# Mutating a minibinder against a bacterial diphosphokinase

Target, 2-amino-4-hydroxy-6-hydroxymethyldihydropteridine diphosphokinase from Caldilineaceae: MATALILAGSNVDRERNLPAALDALRRLPGLRVQAVSAIHDTPAIGPDGRPSGQPNFHNVALRVETELGYQQLRQRLREVEARLGRVRTEDKFAPRPIDLDIVWYAPDDGGPPVVDPDLARYAHVVLPLAEIAPDWQDPTTGHSLQELAARFRPTARPAG

Starting minibinder, 93 residues: MRNRAFEALVEFAREELRERYDIDLDEFDEEIEAMAGYFFSRFFGGEASDEEIDEVVETDPDAMDDLKRVAYNAANSRFERRLRRRRRRRRRR

Predicted starting complex, target first:
Amino acid sequence: MATALILAGSNVDRERNLPAALDALRRLPGLRVQAVSAIHDTPAIGPDGRPSGQPNFHNVALRVETELGYQQLRQRLREVEARLGRVRTEDKFAPRPIDLDIVWYAPDDGGPPVVDPDLARYAHVVLPLAEIAPDWQDPTTGHSLQELAARFRPTARPAG
Amino acid sequence: MRNRAFEALVEFAREELRERYDIDLDEFDEEIEAMAGYFFSRFFGGEASDEEIDEVVETDPDAMDDLKRVAYNAANSRFERRLRRRRRRRRRR
């Protein structure tokens, strides 16, 4: 079975939509959820790079085992996104209340993984992934997810 | 027997590597194509038909962009040291 890291994010009705997405993923045939990170709260950033005034994103990473190929898994995730979007939409654009992204797909034959090349750029990606796959080495940077996460964490000690 | 999406992927990888390293990559064309073929088959499944691939590309607007990002990252990681080293040797001549 292949192993994948999935990032689930929401800033639209997130207390409902994020748990609904996780429940849908746990019920997907051919997918076994092995680990789930804590919820990470990050600011919504507008197109100008400044805070947008929108609610913060909640991001959760999942480590899964799957019998699905990369494109099959991707299609299943899009189906979950669409189902959650249909429940939400009315008189606006039909926004997607949940984003489900394959950040890492590791085939079971030992071949090179399919990894998002921008993984290391974003704390909202690296921090939750490092909780569930700390020793996995990002092929773009050569660093483990734990090492990448250390770049984003403050060195906070109460005795300070 | 070359799918249009595959040809687009190979050309994208060549253009990106050429632009990044500012060198002629013609002698690496076969290696770039083989590497692109690996990630293409991993992305779609190794036995997917041209019709199946074309349907995914037409119905999923992000598919080619995601595939291009993955293939470029793999090409860049695989060739980075060789291409930078070759670029330095040419500058010394």

Binder helices 2 and 4 and an intervening loop faced a target helix bearing Y70, Q71, R74 and R78, the proline-rich stretch from P107 to D118, and T140. All structures and binding effects here are computational estimates that await experimental testing. Each round mutated the baseline, the best design up to that point.

## 1. R69->Y + N73->Q

Binder R69 formed salt bridges with target D116 and D118, N73 hydrogen-bonded to target T140, and both touched P117. The pair of mutations was evaluated for binding, and the prediction was unfavorable.

The variant could not be placed reliably. Tyrosine cannot form salt bridges, which may explain the loss, although glutamine's extra length could also have contributed.

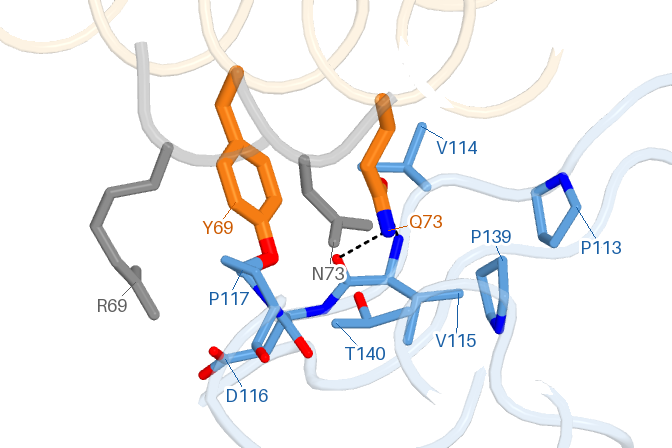
R69->Y + N73->Q near target D116, P117 and T140, with old side chains gray, new ones orange and target residues blue. Dashes in these pictures mark polar contacts in a single prediction; the text follows the consensus of the predictions, so the two can differ.

## 2. F43->Y + V70->I + N73->D

Binder F43 lay against target Y70, Q71 and R74, with a backbone hydrogen bond to Q71. Binder V70 touched target V114, and N73 bonded to T140. Modelling suggested poorer binding.

No dependable binding geometry emerged. The added hydroxyl at position 43 may have fitted badly, but its effect was not isolated.

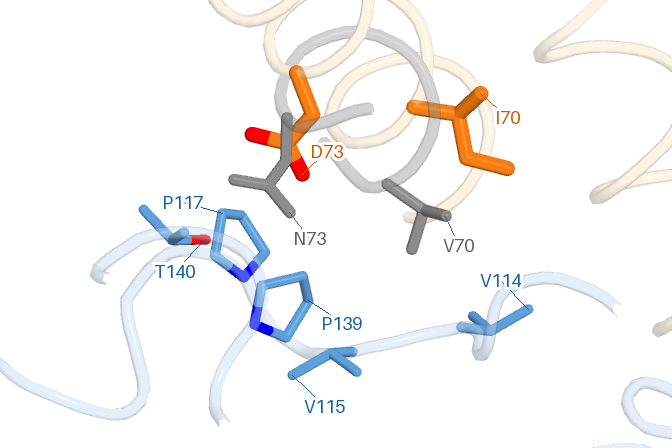
V70->I + N73->D, overlaid on the baseline pose, near target V114, P117 and T140.

## 3. F44->M + D60->R + V70->I

Binder F44 grazed target Q71, D60 paired with target R74 and R78, and V70 met V114. With these mutations applied, binding was expected to weaken.

The pose became uncertain. A likely cause was the charge reversal at position 60, which would replace attraction to the target arginines with repulsion.

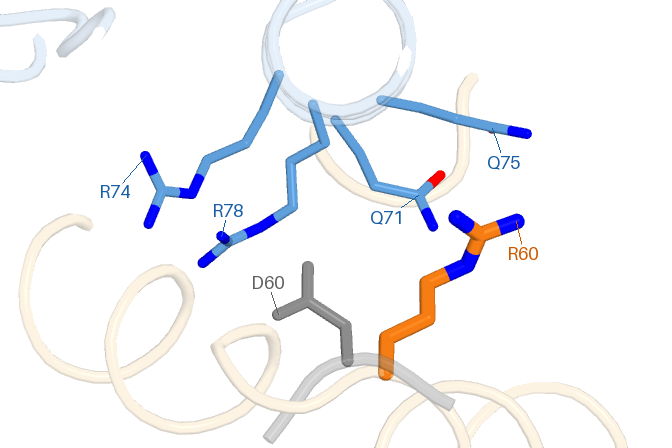
D60->R near target R74 and R78.

## 4. Y38->Q + D62->E + D66->E

Binder Y38 rested on target P112 and hydrogen-bonded to its backbone, while D62 and D66 paired with target R78 and R74, respectively. The computed effect on binding was neutral, and the baseline stayed.

Q38 only brushed P112, and E62 kept its salt bridge. E66 still touched R74 but exchanged that bridge for a hydrogen bond to target Y70, so gains and losses may have balanced.

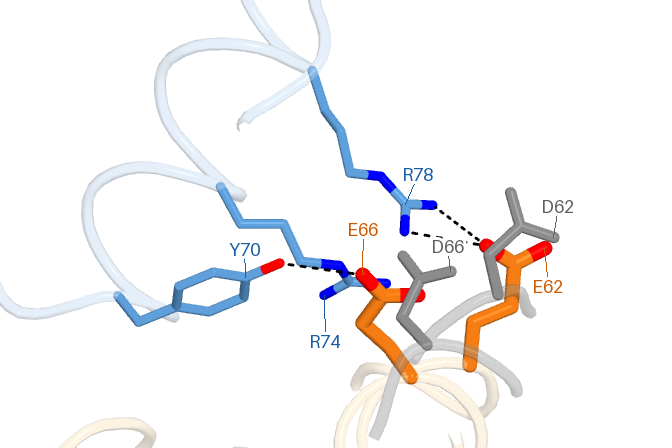
D62->E + D66->E near target Y70, R74 and R78.

## 5. Y38->A + R69->E

Binder Y38 covered target P112, and R69 bridged target D116 and D118. The calculation pointed to poorer binding.

The model did not settle on a pose. Alanine removed the ring and its hydroxyl, while glutamate would bring negative charge to an acidic patch. Either could have hurt.

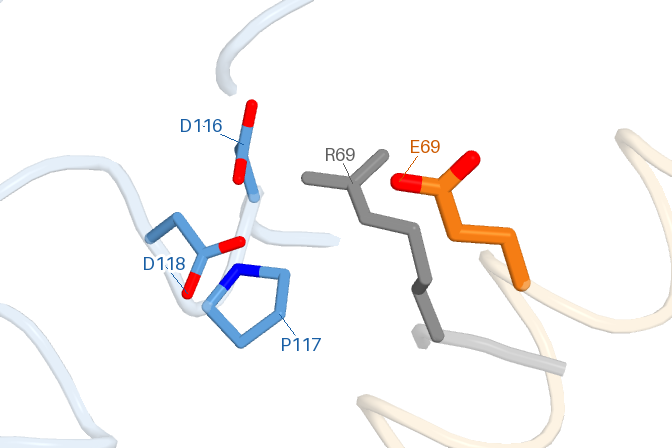
R69->E near target D116, P117 and D118.

## 6. V10->L + V70->I + R90->G

Binder V70 touched target V114, whereas V10 and R90 had no steady target contact. Binding was predicted to strengthen greatly, and this variant became the baseline.

I70 still met V114, and L10 and G90 made no lasting contact. Isoleucine's extra carbon may have improved the hydrophobic fit, but the contacts did not explain so large a gain. The same mutation had also appeared in the unsuccessful rounds 2 and 3.

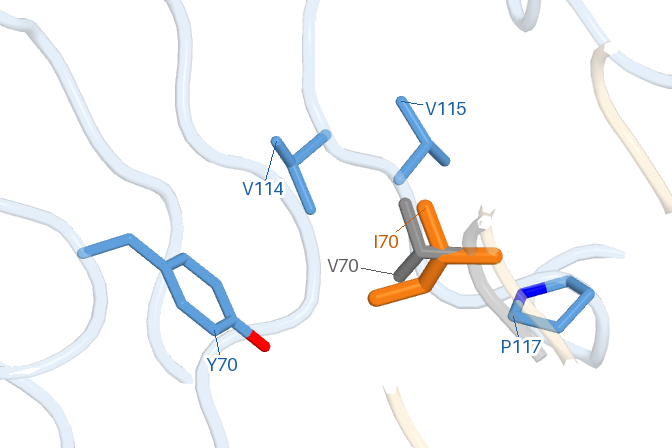
V70->I near target Y70, V114 and P117.

## 7. F39->Y + N76->L

Binder F39 lay against target V114, and N76 had no persistent partner on the target. The prediction for binding was favorable, and both mutations were carried forward.

Y39 retained the V114 contact, and L76 gained none. The interface offered no clear explanation, though leucine generally suits a helix better than asparagine and may have steadied helix 4.

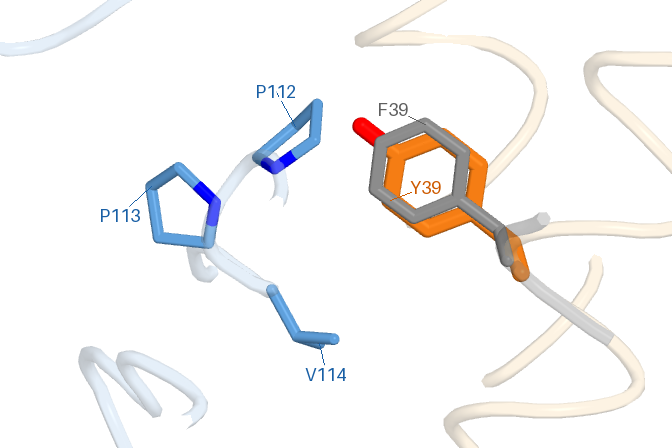
F39->Y near target P112 and V114.

## 8. N73->T + S77->Q

Binder N73 touched target P117 and hydrogen-bonded to T140, which S77 also contacted. Modelling indicated poorer binding.

T73 stayed on P117 but lost the hydrogen bond, Q77 remained against T140, and binder D66 gained close contact with target R74. Threonine was perhaps too short to reach T140.

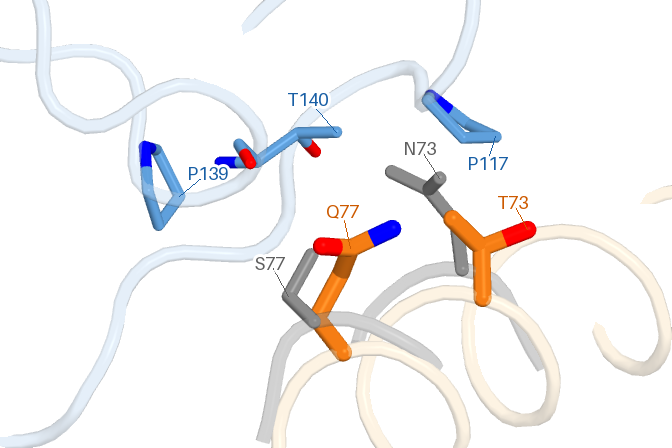
N73->T + S77->Q near target P117 and T140.

## 9. D62->E + A63->L + R69->E

Binder D62 paired with target R78, A63 skimmed R74, and R69 bridged D116 and D118. With these mutations, binding was expected to weaken.

E62 kept its bridge, and L63 leaned on R74. E69 paired with target R121 but lost the aspartate bridges and sat near the like-charged D118, a plausible penalty consistent with round 5. Binder S77 gained a hydrogen bond to the T140 backbone, while N73 lost its bond to T140 and F43 left R74.

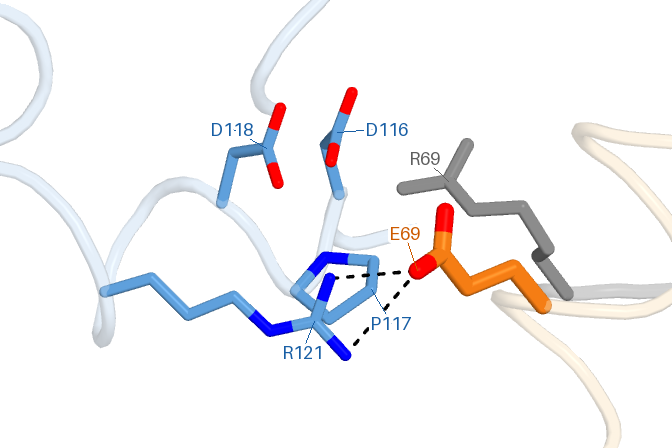
R69->E near target D116, D118 and R121.

## 10. F43->H + D66->E + R81->H

Binder F43 sat against target Y70 and R74, D66 paired with R74, and R81 grazed target P139. The computed effect on binding was strongly unfavorable.

No trustworthy pose was found. Because D66->E had been tolerated in round 4 and R81 was peripheral, the smaller, more polar ring at position 43 was the likeliest cause.

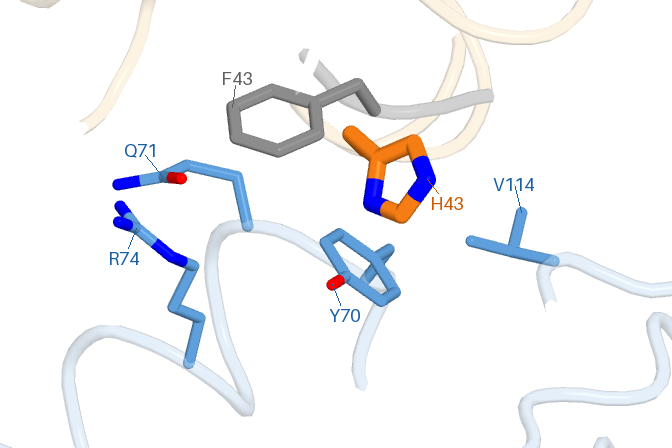
F43->H, overlaid on the baseline pose, near target Y70, Q71 and R74.

## 11. A13->I + N73->D + S77->G

Binder A13 had no steady target contact, N73 met target P117 and bonded to T140, and S77 touched T140. Modelling suggested better binding, and the variant became the baseline.

D73 lay against both P117 and T140, kept the hydrogen bond and added another involving backbone. G77 scarcely reached T140, and I13 stayed off the interface. Aspartate is a strong hydrogen-bond acceptor, and glycine may have made room for it, but neither was tested alone.

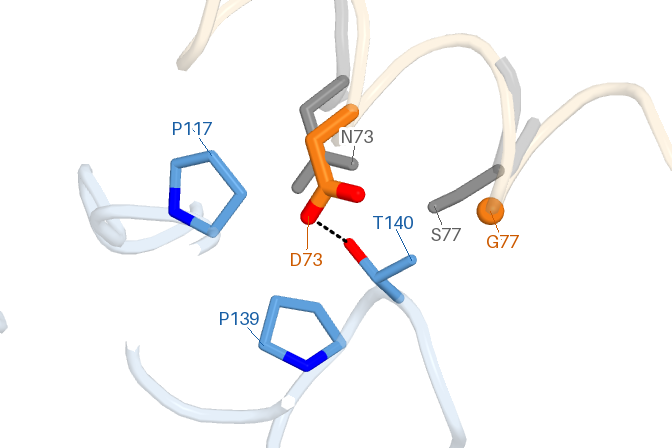
N73->D + S77->G near target P117, P139 and T140.

## 12. V56->I + R84->E

Binder V56 touched target Q71, and R84 had no regular target contact. Binding was predicted to remain about the same, so the baseline stayed.

I56 kept the Q71 contact and E84 made none, suggesting that either branched side chain suited position 56.

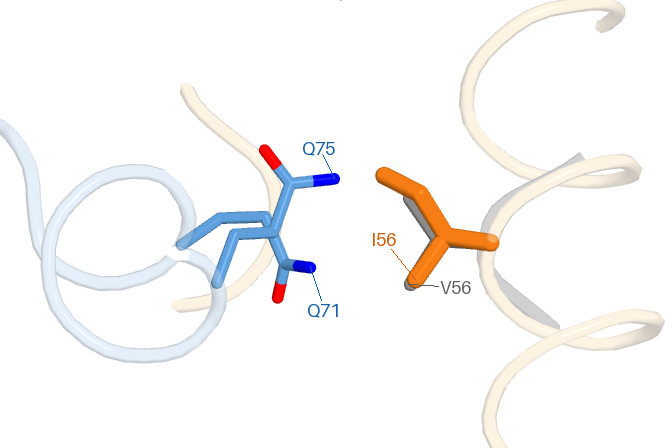
V56->I near target Q71 and Q75.

## 13. Y39->W + F43->I + V56->I

Binder Y39 contacted target V114, F43 met Y70, R74 and the Q71 backbone, and V56 touched Q71. The prediction for binding was strongly unfavorable.

W39 spread across P112, P113 and V114, and I56 stayed on Q71. I43 touched Y70 and V114 but lost R74 and the backbone bond. Binder R42 took over Y38's contact with G111 and bond to P112, and D73 lost its backbone bond to T140. The bulkier tryptophan, the missing phenyl ring or both probably shifted the interface.

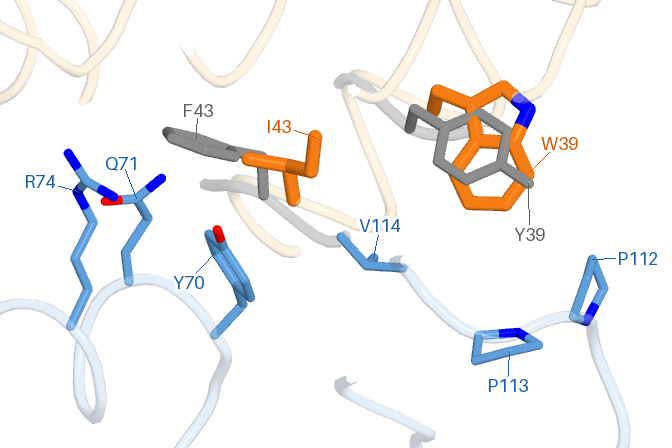
Y39->W + F43->I near target Y70, R74, P112 and V114.

## 14. R18->A + R20->E + F44->L

Binder R18 and R20 had no steady target contacts, and F44 only brushed target Q71. The calculation indicated essentially unchanged binding, and the baseline was retained.

L44 was equally marginal, and A18 and E20 gained no partners, consistent with these positions contributing little.

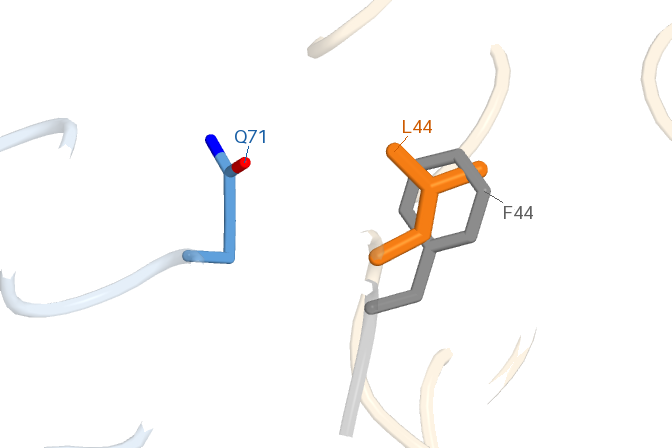
F44->L near target Q71.

## 15. F43->L + F44->Y

Binder F43 engaged target Y70, Q71 and R74, while F44 grazed Q71. With both mutated, binding was expected to weaken sharply.

The variant's placement was unreliable. Leucine probably could not reproduce the flat ring's fit against Y70 and R74, although Y44 may have shared the blame.

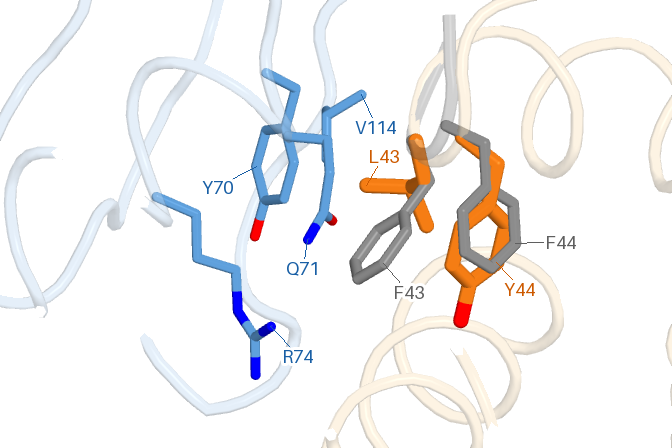
F43->L + F44->Y near target Y70, Q71 and R74.

## 16. F44->L + E51->P

Binder F44 lightly touched target Q71, and E51 in helix 3 had no steady target contact. The computed effect on binding was unfavorable.

L44 remained marginal, binder D60 gained a hydrogen bond to Q71, and D73 lost its backbone bond to T140. Since F44->L had been tolerated in round 14, proline may have disturbed helix 3.

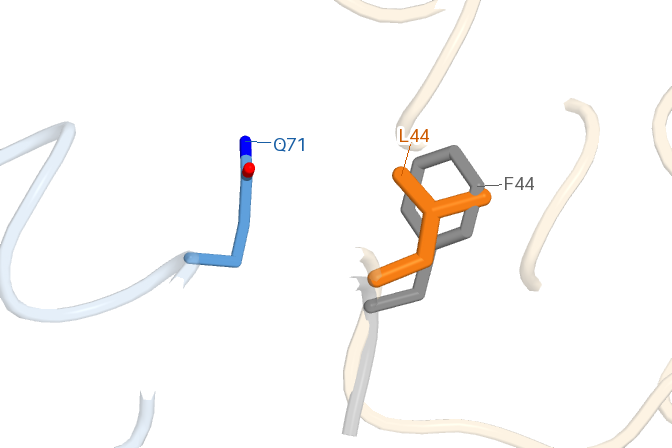
F44->L near target Q71.

## Final design and target preferences

The best design came from round 11 and carried V10->L + A13->I + F39->Y + V70->I + N73->D + N76->L + S77->G + R90->G. It had a confidently modelled interface and was predicted to bind far better than the starting design.

Final sequence: MRNRAFEALLEFIREELRERYDIDLDEFDEEIEAMAGYYFSRFFGGEASDEEIDEVVETDPDAMDDLKRIAYDAALGRFERRLRRRRRRGRRR

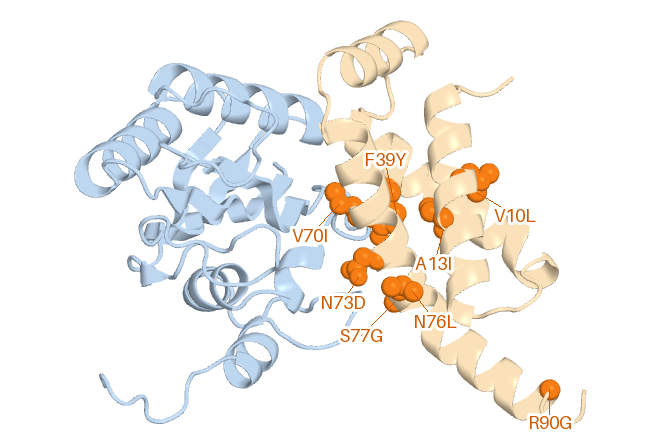
The final complex, with the target pale blue, the binder pale orange and side chains that differ from the start as orange spheres.

The predictions favored matching each charged patch on the target: acidic binder residues at 60, 62 and 66 facing R74, R78 and R88, arginine at 69 facing D116 and D118, and arginine at 42 facing D109. They also favored phenylalanine at 43 against target Y70 and R74, tyrosine at 39 and isoleucine at 70 against V114, and a compact hydrogen-bonding residue such as aspartate at 73 beside T140. Binder Y38 and V56 completed the interface at target P112 and Q71, with some room for substitution.

The predictions argued against replacing binder F43 or R69, reversing the charge at 60, or placing proline at 51. Every such variant fared worse, although each also carried other mutations.